Student: The target is a Riboviria coat protein, with this sequence: MAAHKAATCTRSRRMICGDPNLKGVAMSYADPQAVTISGTTVSMPRTGSGASSGEFTSSDGTTQLAVSSTNGKRQRRVIRLTSNKITSDPLVANQNQRVRMMTYLVVDTPVNGYTVAEAKAVVDGLVAYLAASSGARVSQLLGGEN

The starting binder is this minibinder: DLDDLRRDMRAFIRARRQRSPDAKGAFLNAMAAVMMWVPENPGDRLARRVLRALSRVEMNPGDERSKEAAVRAMERFIAAQ

A model of the two together, with the target as the first chain:
Amino acid sequence: MAAHKAATCTRSRRMICGDPNLKGVAMSYADPQAVTISGTTVSMPRTGSGASSGEFTSSDGTTQLAVSSTNGKRQRRVIRLTSNKITSDPLVANQNQRVRMMTYLVVDTPVNGYTVAEAKAVVDGLVAYLAASSGARVSQLLGGEN
Amino acid sequence: DLDDLRRDMRAFIRARRQRSPDAKGAFLNAMAAVMMWVPENPGDRLARRVLRALSRVEMNPGDERSKEAAVRAMERFIAAQ
């Protein structure tokens, strides 16, 4: 009956202090995730998760974001964006085909030697580099230039 | 790095066999590991075959035959080591 802020405060005071299972809980990616492609923002609700992974897919199935991590001799973090569409087959009348592409970011770090902030700075550098000059380096890459 | 590659491949094979919800994440981890390995080891033909098989799985979602082919390629790679 009474959803009360006093009970919430009391609960916070008691429950937070006394709950040993809150220790070590990592933040997860927010639900939903979103990307903007060709000026259109695509929302991707969560559609799956594993122990160290997450998957987010747009309602029409055209866009998917997946993240995953491993820890071994190195720490590896992967994020993948998948885009798919149906297109007509120019060689076969009345036949459509589904085509798709994927793009990845893989961050591979040693167990020691980089703080999260240091590793993020390197990643930020690559992101800015790819975005610079209206994405000209991305266009070169897609054209097979090296 | 070879140890990490084998571990990631085995994790995918195991998760798939067990029908674990971890299979999709394990796939992505194995893909990343092979993507990092192949450029540094250009003569490793078995690793290139694994990469090609994993790419086919991504191109054909829901195709169980491509997933079986990827498992076979991984098993051949692991056995050759």
């Amino acid at each position: 009956m009474a959803a009360h802020k006093a009970a919430t405060c009391t609960r916070s005071r008691r429950m937070i202090c006394g709950d040993p299972n809150l220790k070590g809980v990592a933040m997860s990616y927010a639900d939903p995730q979103a990307v903007t492609i060709s000026g259109t923002t695509v929302s991707m609700p969560r559609t799956g998760s594993g122990a160290s992974s997450g998957e987010f897919t747009s309602s029409d199935g055209t866009t998917q974001l997946a993240v995953s991590s491993t820890n071994g001799k190195r720490q590896r973090r992967v994020i993948r964006l998948t885009s798919n569409k149906i297109t007509s087959d120019p060689l076969v009348a009345n036949q459509n085909q589904r085509v798709r592409m994927m793009t990845y970011l893989v961050v591979d770090t040693p167990v020691n030697g980089y703080t999260v902030a240091e590793a993020k700075a390197v990643v930020d550098g690559l992101v800015a580099y790819l975005a610079a000059s209206s994405g000209a380096r991305v266009s070169q890459l897609l054209g097979g230039e090296n | 790095d070879l140890d990490d590659l084998r571990r990631d491949m085995r994790a995918f094979i195991r998760a798939r066999r067990q029908r674990s919800p971890d299979a999709k994440g394990a796939f992505l981890n194995a893909m990343a590991a092979v993507m990092m390995w192949v450029p540094e080891n250009p003569g490793d033909r078995l690793a290139r075959r694994v990469l090609r098989a994993l790419s086919r799985v991504e191109m054909n979602p829901g195709d169980e035959r491509s997933k079986e082919a990827a498992v076979r390629a991984m098993e051949r790679f692991i056995a050759a080591q």

Tutor: All structures and binding effects here are model predictions, so experiments might show something different.

Student: The first mutant swaps binder residues D3->N, D4->L, A32->E and A33->Q. On the target, D3 salt-bridges K73, D4 hydrogen-bonds the K73 and R74 backbone, A32 rests on V78 and V106, and A33 grazes R76. Is it worse at binding?

Tutor: Yes, predicted to be far worse, with no reliable pose. Removing acids beside a basic loop and pushing glutamate against valines could both hurt. The start remains the parent sequence.

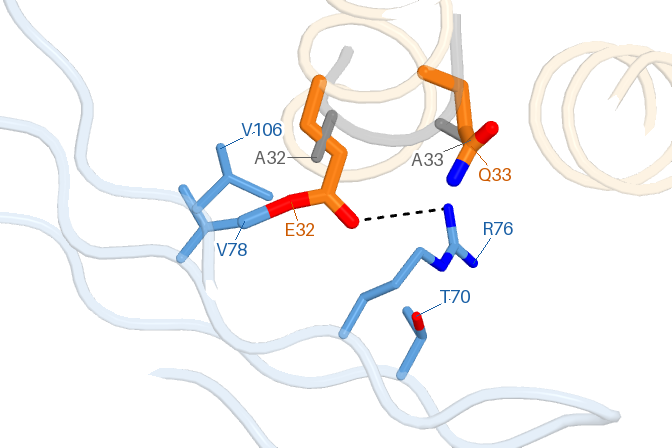
A32->E and A33->Q near target T70, R76, V78 and V106, with old side chains gray, new ones orange and target residues blue. The close-ups each come from a single predicted structure, whose polar contacts are dashed; the discussion ignores those that don't recur across predictions.

Student: Back at A32, how do you rate A32->G with E58->D? E58 salt-bridges target R80, hydrogen-bonds R100 and Y104, and touches M102.

Tutor: Positive for predicted affinity, so this becomes the parent sequence. D58 keeps those contacts, G32 only brushes the valines, and binder L28 loses target V78 and Y104. Smaller residues may let the helices settle differently, but neither swap is isolated.

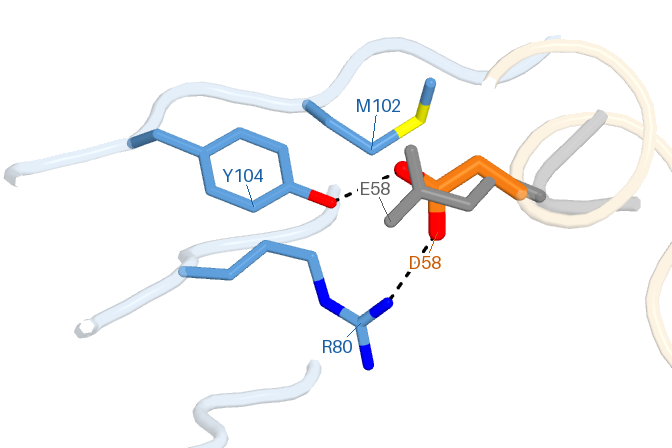
E58->D with target R80, M102 and Y104.

Student: Is binding preserved with D22->E and A33->N? D22 hydrogen-bonds the target's A51 backbone, and A33 skims its R76.

Tutor: No, the prediction is reduced binding, so neither is kept. E22 retains its bond and reaches target G50, and N33 bonds to R76, while binder M36 loses target D108. Added contacts need not mean a better fit.

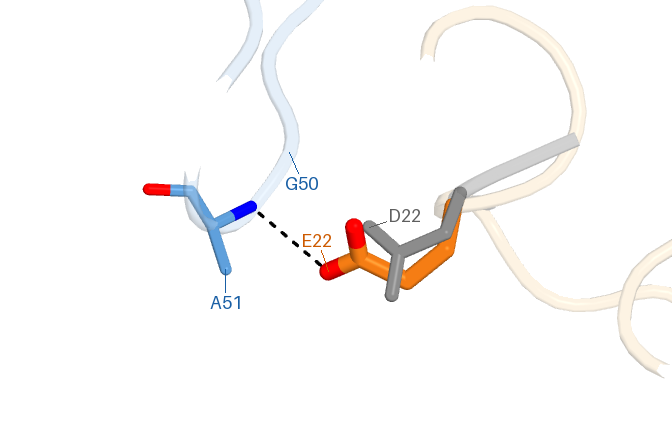
D22->E with target G50 and A51.

Student: Take D4->N and L28->Y. D4 holds the target's K73 loop, and L28 lies on its A66, V67, S68 and R80. Does this bind worse?

Tutor: Yes, much worse in the model, which finds no dependable pose. Tyrosine may be too bulky against those strands, and asparagine gives up a charge suited to the loop.

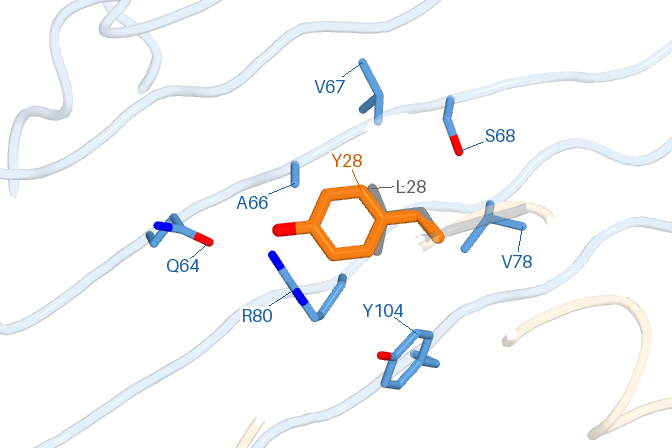
L28->Y overlaid on the parent pose, near target A66, S68, V78 and R80.

Student: How would you rate N29->T with D58->K? N29 hydrogen-bonds target S68 and the S69 backbone and touches T70, while D58 pairs with target R80.

Tutor: Strongly negative, most likely, as no convincing complex is predicted. Lysine would put a positive charge beside R80, and threonine may not reach asparagine's partners.

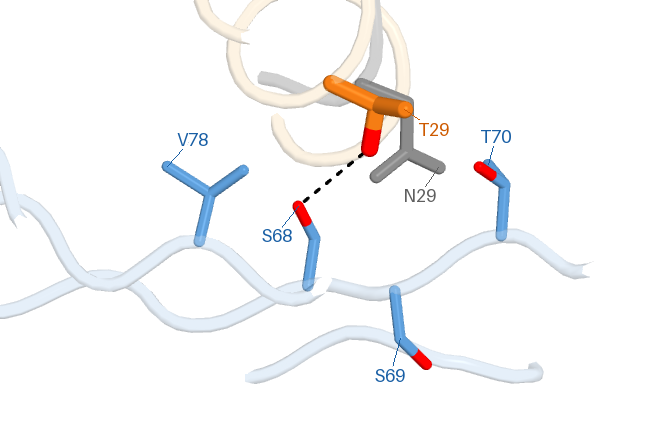
N29->T with target S68, S69, T70 and V78.

Student: Does binding survive L28->F, M31->F, G32->E and D58->N? On the target, L28 covers A66 to S68, M31 meets Y104, G32 sits near V78 and V106, and D58 pairs with R80.

Tutor: No, it is predicted to fall sharply, with the placement uncertain. Crowding from the rings, glutamate beside valines and a lost salt bridge are all plausible causes.

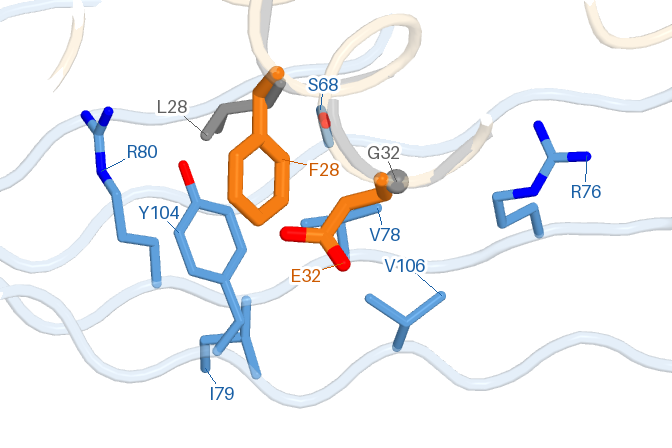
L28->F and G32->E overlaid on the parent pose, near target V78, R80, Y104 and V106.

Student: Now D4->L, P21->A, M36->N and P61->I. D4 bonds to the target's K73 loop, P21 grazes its S49, M36 lies on V106 and D108, and P61 on R100. Is this a weaker binder?

Tutor: Yes, far weaker by prediction, with no settled pose. Leucine's side chain cannot hydrogen-bond, asparagine is a poor partner for valine, and losing prolines may loosen the binder's loops.

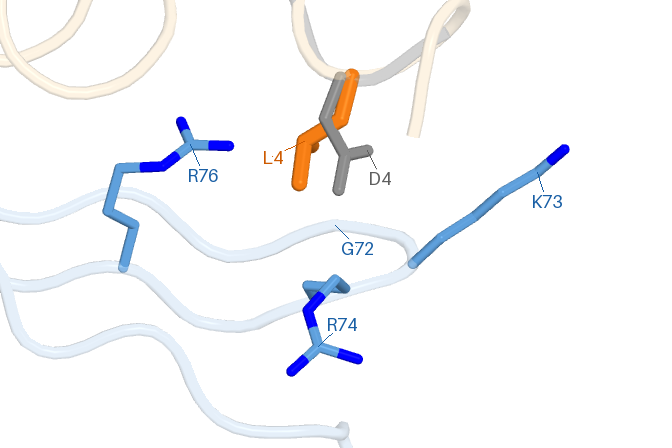
D4->L overlaid on the parent pose, near target G72, K73, R74 and R76.

Student: What is your rating for just D4->G and P61->A, which give up side chains touching target K73 and R100?

Tutor: Very negative in the model, which cannot place the binder reliably. The swaps hit separate ends of the interface, and either might remove an anchor.

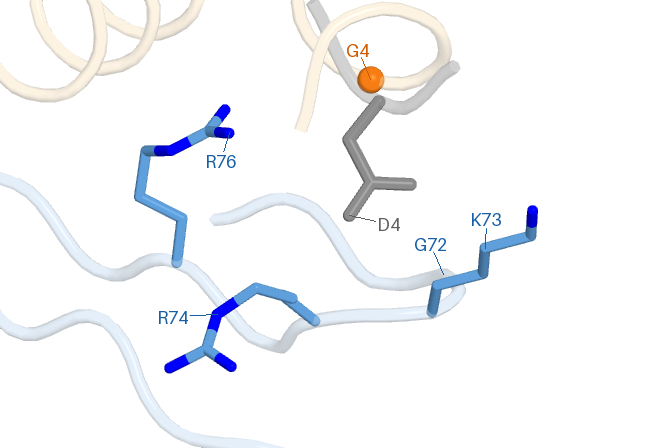
D4->G with target G72, K73, R74 and R76.

Student: Is binding retained with R16->Y, L28->M, D58->E and M74->I? Binder R16 and M74 have no lasting target contact, L28 lies on target A66 to S68, and D58 pairs with R80.

Tutor: No, a large loss is predicted, without a trustworthy pose. Glutamate at 58 docks in the starting design, so it is unlikely to explain everything. Methionine may fit less well at 28, or the other swaps may disturb the fold.

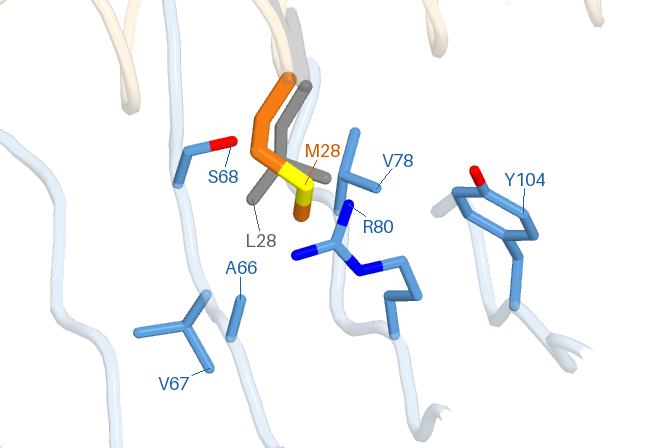
L28->M with target A66, V67, S68, V78, R80 and Y104.

Student: Consider D22->E, K24->S, M36->L and R45->E. D22 bonds to target A51, K24 salt-bridges target E55, M36 lies on V106 and D108, and R45 has no steady partner. Is the mutant worse?

Tutor: No, it is predicted to bind better and becomes the parent sequence. L36 adds target R76, E22 adds G50, and binder L28 regains V78 and Y104. S24 gives up the salt bridge, and E45 still has no partner. Leucine may pack more snugly, and a more negative binder may suit this basic face. D22->E also appears in a weaker mutant, so its own effect is unclear.

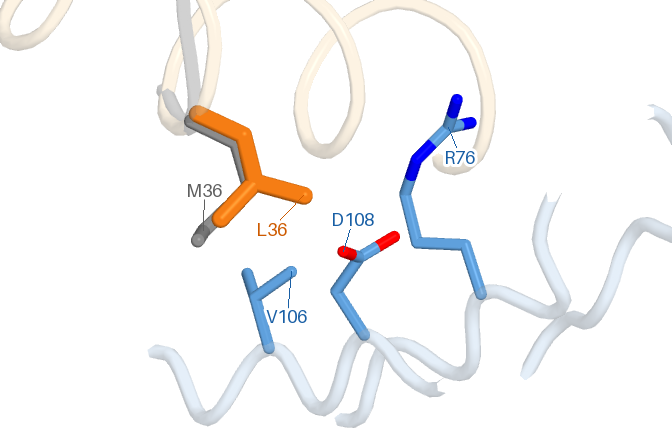
M36->L with target R76, V106 and D108.

Student: How do D3->S, D8->N, L28->Y and M31->F rate? D3 and D8 salt-bridge target K73 and R76, L28 sits among the strands around V78, and M31 touches Y104.

Tutor: Strongly negative, by prediction, and no clear pose emerges. Both salt bridges are given up, and the rings may crowd the target's sheet.

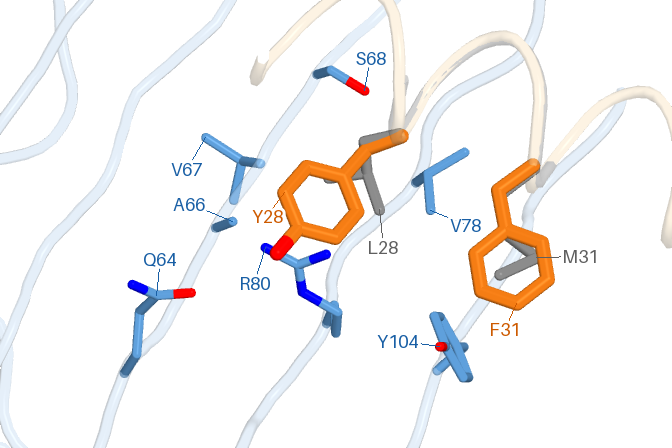
L28->Y and M31->F overlaid on the parent pose, near target A66, V78, R80 and Y104.

Student: Is binding preserved with A23->M and V34->L? Neither old residue steadily touches the target.

Tutor: Preserved and improved, the model says, making this the parent sequence. The new residues make no steady contact either, and a few others disappear, including binder L28 with target Y104. The contacts don't explain the gain, though both residues favor helices and might steady the binder's second helix.

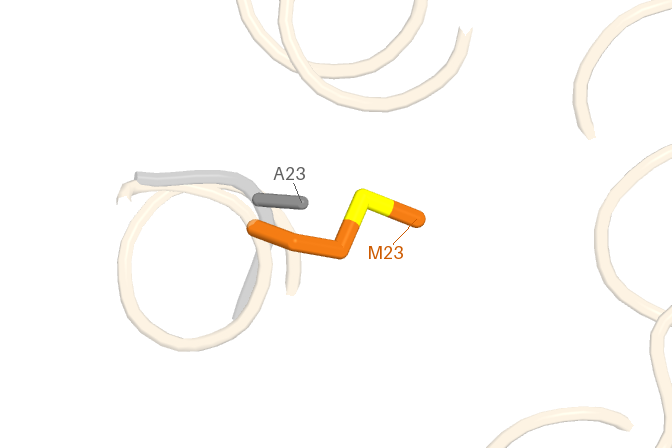
A23->M, with no target residue close enough to draw.

Student: Do R7->K and F27->W weaken binding? R7 hydrogen-bonds target T70 and the N71 backbone, close to the like-charged R76. F27 lightly touches target R80 and Y104.

Tutor: Yes, greatly, in the prediction. K7 keeps the N71 bond but loses T70. W27 leans on R80, while binder D58 loses target M102 and Y104, and P61 loses R100. Lysine may bridge less well than arginine, and tryptophan may pry the neighboring patch away.

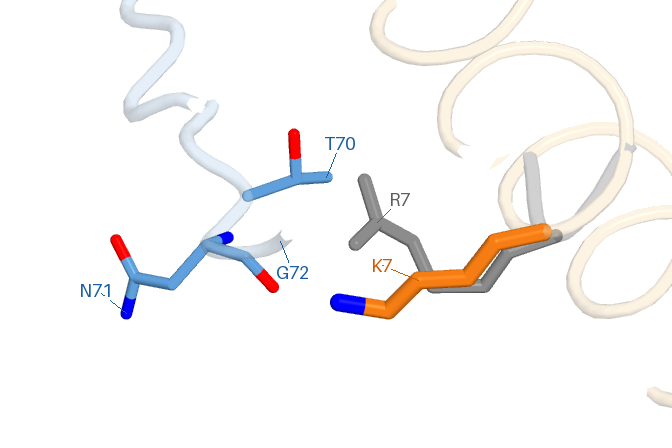
R7->K with target T70, N71 and G72.

Student: Rate L28->F with A33->F. L28 contacts target A66 to S68, V78 and R80, and A33 just reaches R76.

Tutor: Very negative, most likely, since the model finds no firm pose. Rings on this helix may hold it off the target's sheet.

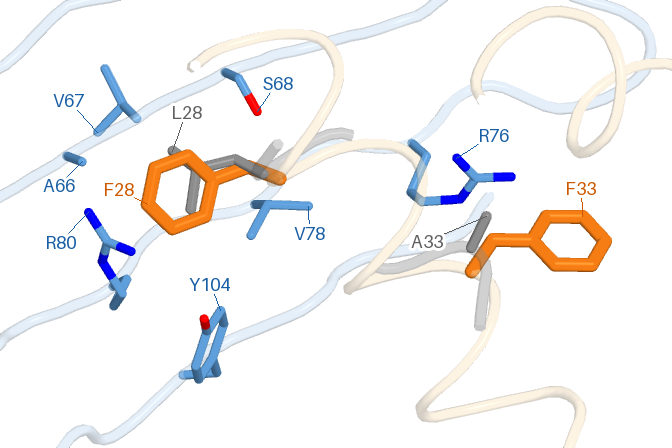
L28->F and A33->F overlaid on the parent pose, near target S68, R76, V78 and R80.

Student: Does binding hold up with L36->H and P61->E? L36 rests on target R76, V106 and D108, and P61 on R100.

Tutor: No, predicted binding drops steeply and the pose is unresolved. Histidine may be too polar for V106. Glutamate could in principle pair with R100, but proline's shape may matter more.

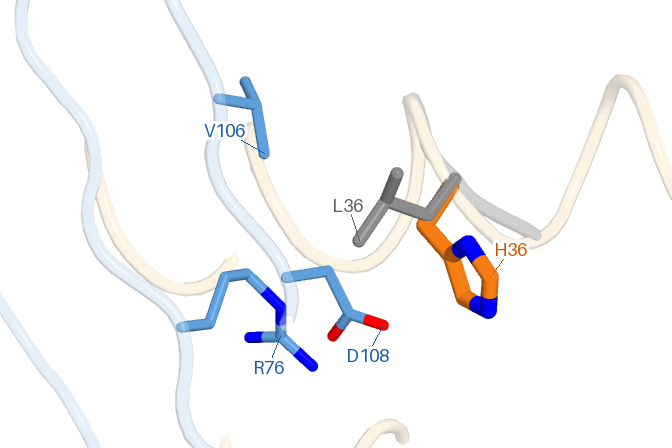
L36->H overlaid on the parent pose, near target R76, V106 and D108.

Student: Is binding worse with D4->T and L28->D? D4 fits against target G72 to R74, and L28 against A66 to S68, V78 and R80.

Tutor: Yes, far worse as modelled, with no credible pose. Even with R80 nearby, aspartate probably pays heavily for burial where leucine sits, and threonine removes a charge from the loop contact.

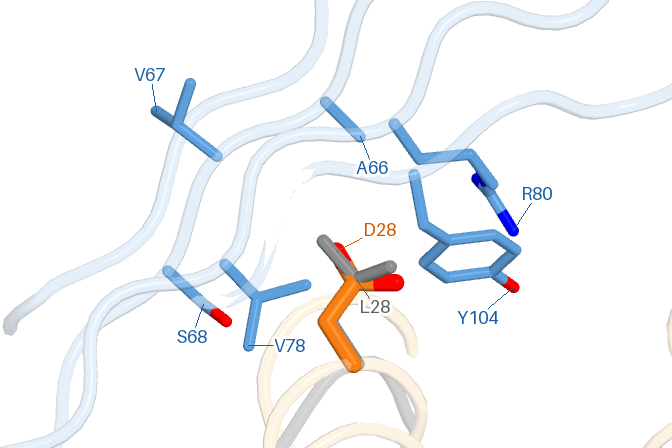
D4->T's companion swap L28->D overlaid on the parent pose, near target A66, V78 and R80.

Student: And your rating for S24->R, G25->F, L28->W and P61->W? S24 grazes target E55, G25 skims S53 and S68, L28 lies by V78, and P61 meets R100.

Tutor: Strongly negative in the prediction, with no stable placement. Every swap adds bulk, probably too much where the helix runs close to the sheet.

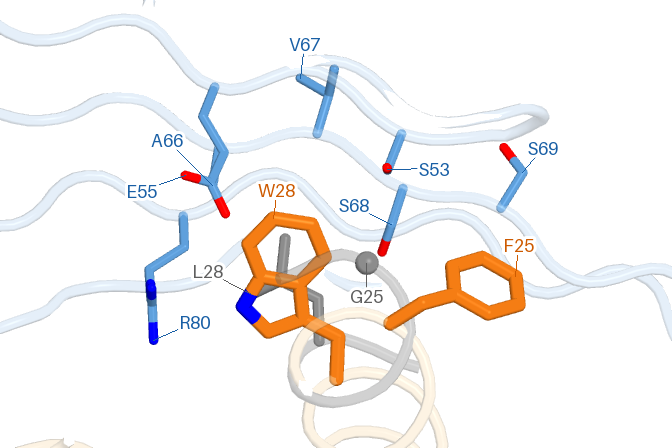
L28->W and G25->F with target S53, E55, A66, S68 and R80.

Student: Which design is best overall?

Tutor: The one carrying D22->E, A23->M, K24->S, A32->G, V34->L, M36->L, R45->E and E58->D. It has a confident modelled interface and is predicted to bind far better than the start.

Its sequence is: DLDDLRRDMRAFIRARRQRSPEMSGAFLNAMGALMLWVPENPGDELARRVLRALSRVDMNPGDERSKEAAVRAMERFIAAQ

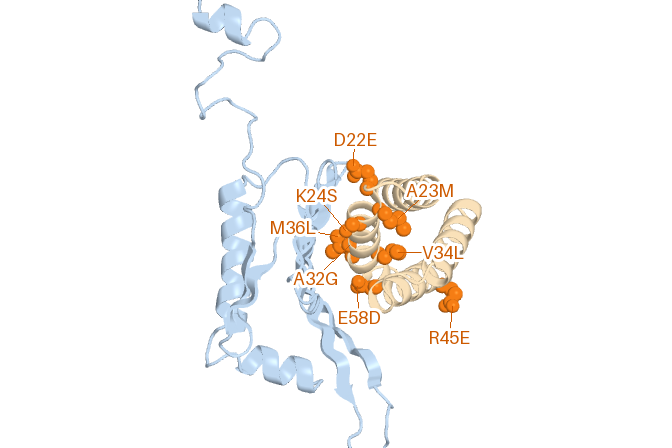
The whole final complex, with the target pale blue, the binder pale orange and side chains that differ from the start as orange spheres.

Student: So what does this target want from a binder?

Tutor: The predictions favor acids at binder positions 3, 4 and 8, facing the target's K73 loop and R76, with arginine at 7 bonding to T70 and N71. Against the sheet, they favor leucine at 28, methionines at 31 and 35 on target Y104, leucine at 36 on V106, and little bulk at 25 and 32. Binder N29 supplies a hydrogen bond to target S68, E22 one to A51, D58 pairs with R80, and P61 rests on R100.

They disfavor larger aromatics along the contact helix, charges at 28 or 32, and losing the acid at 4 or 58 or the proline at 61. Since every swap comes with others, these preferences are inferred from combinations.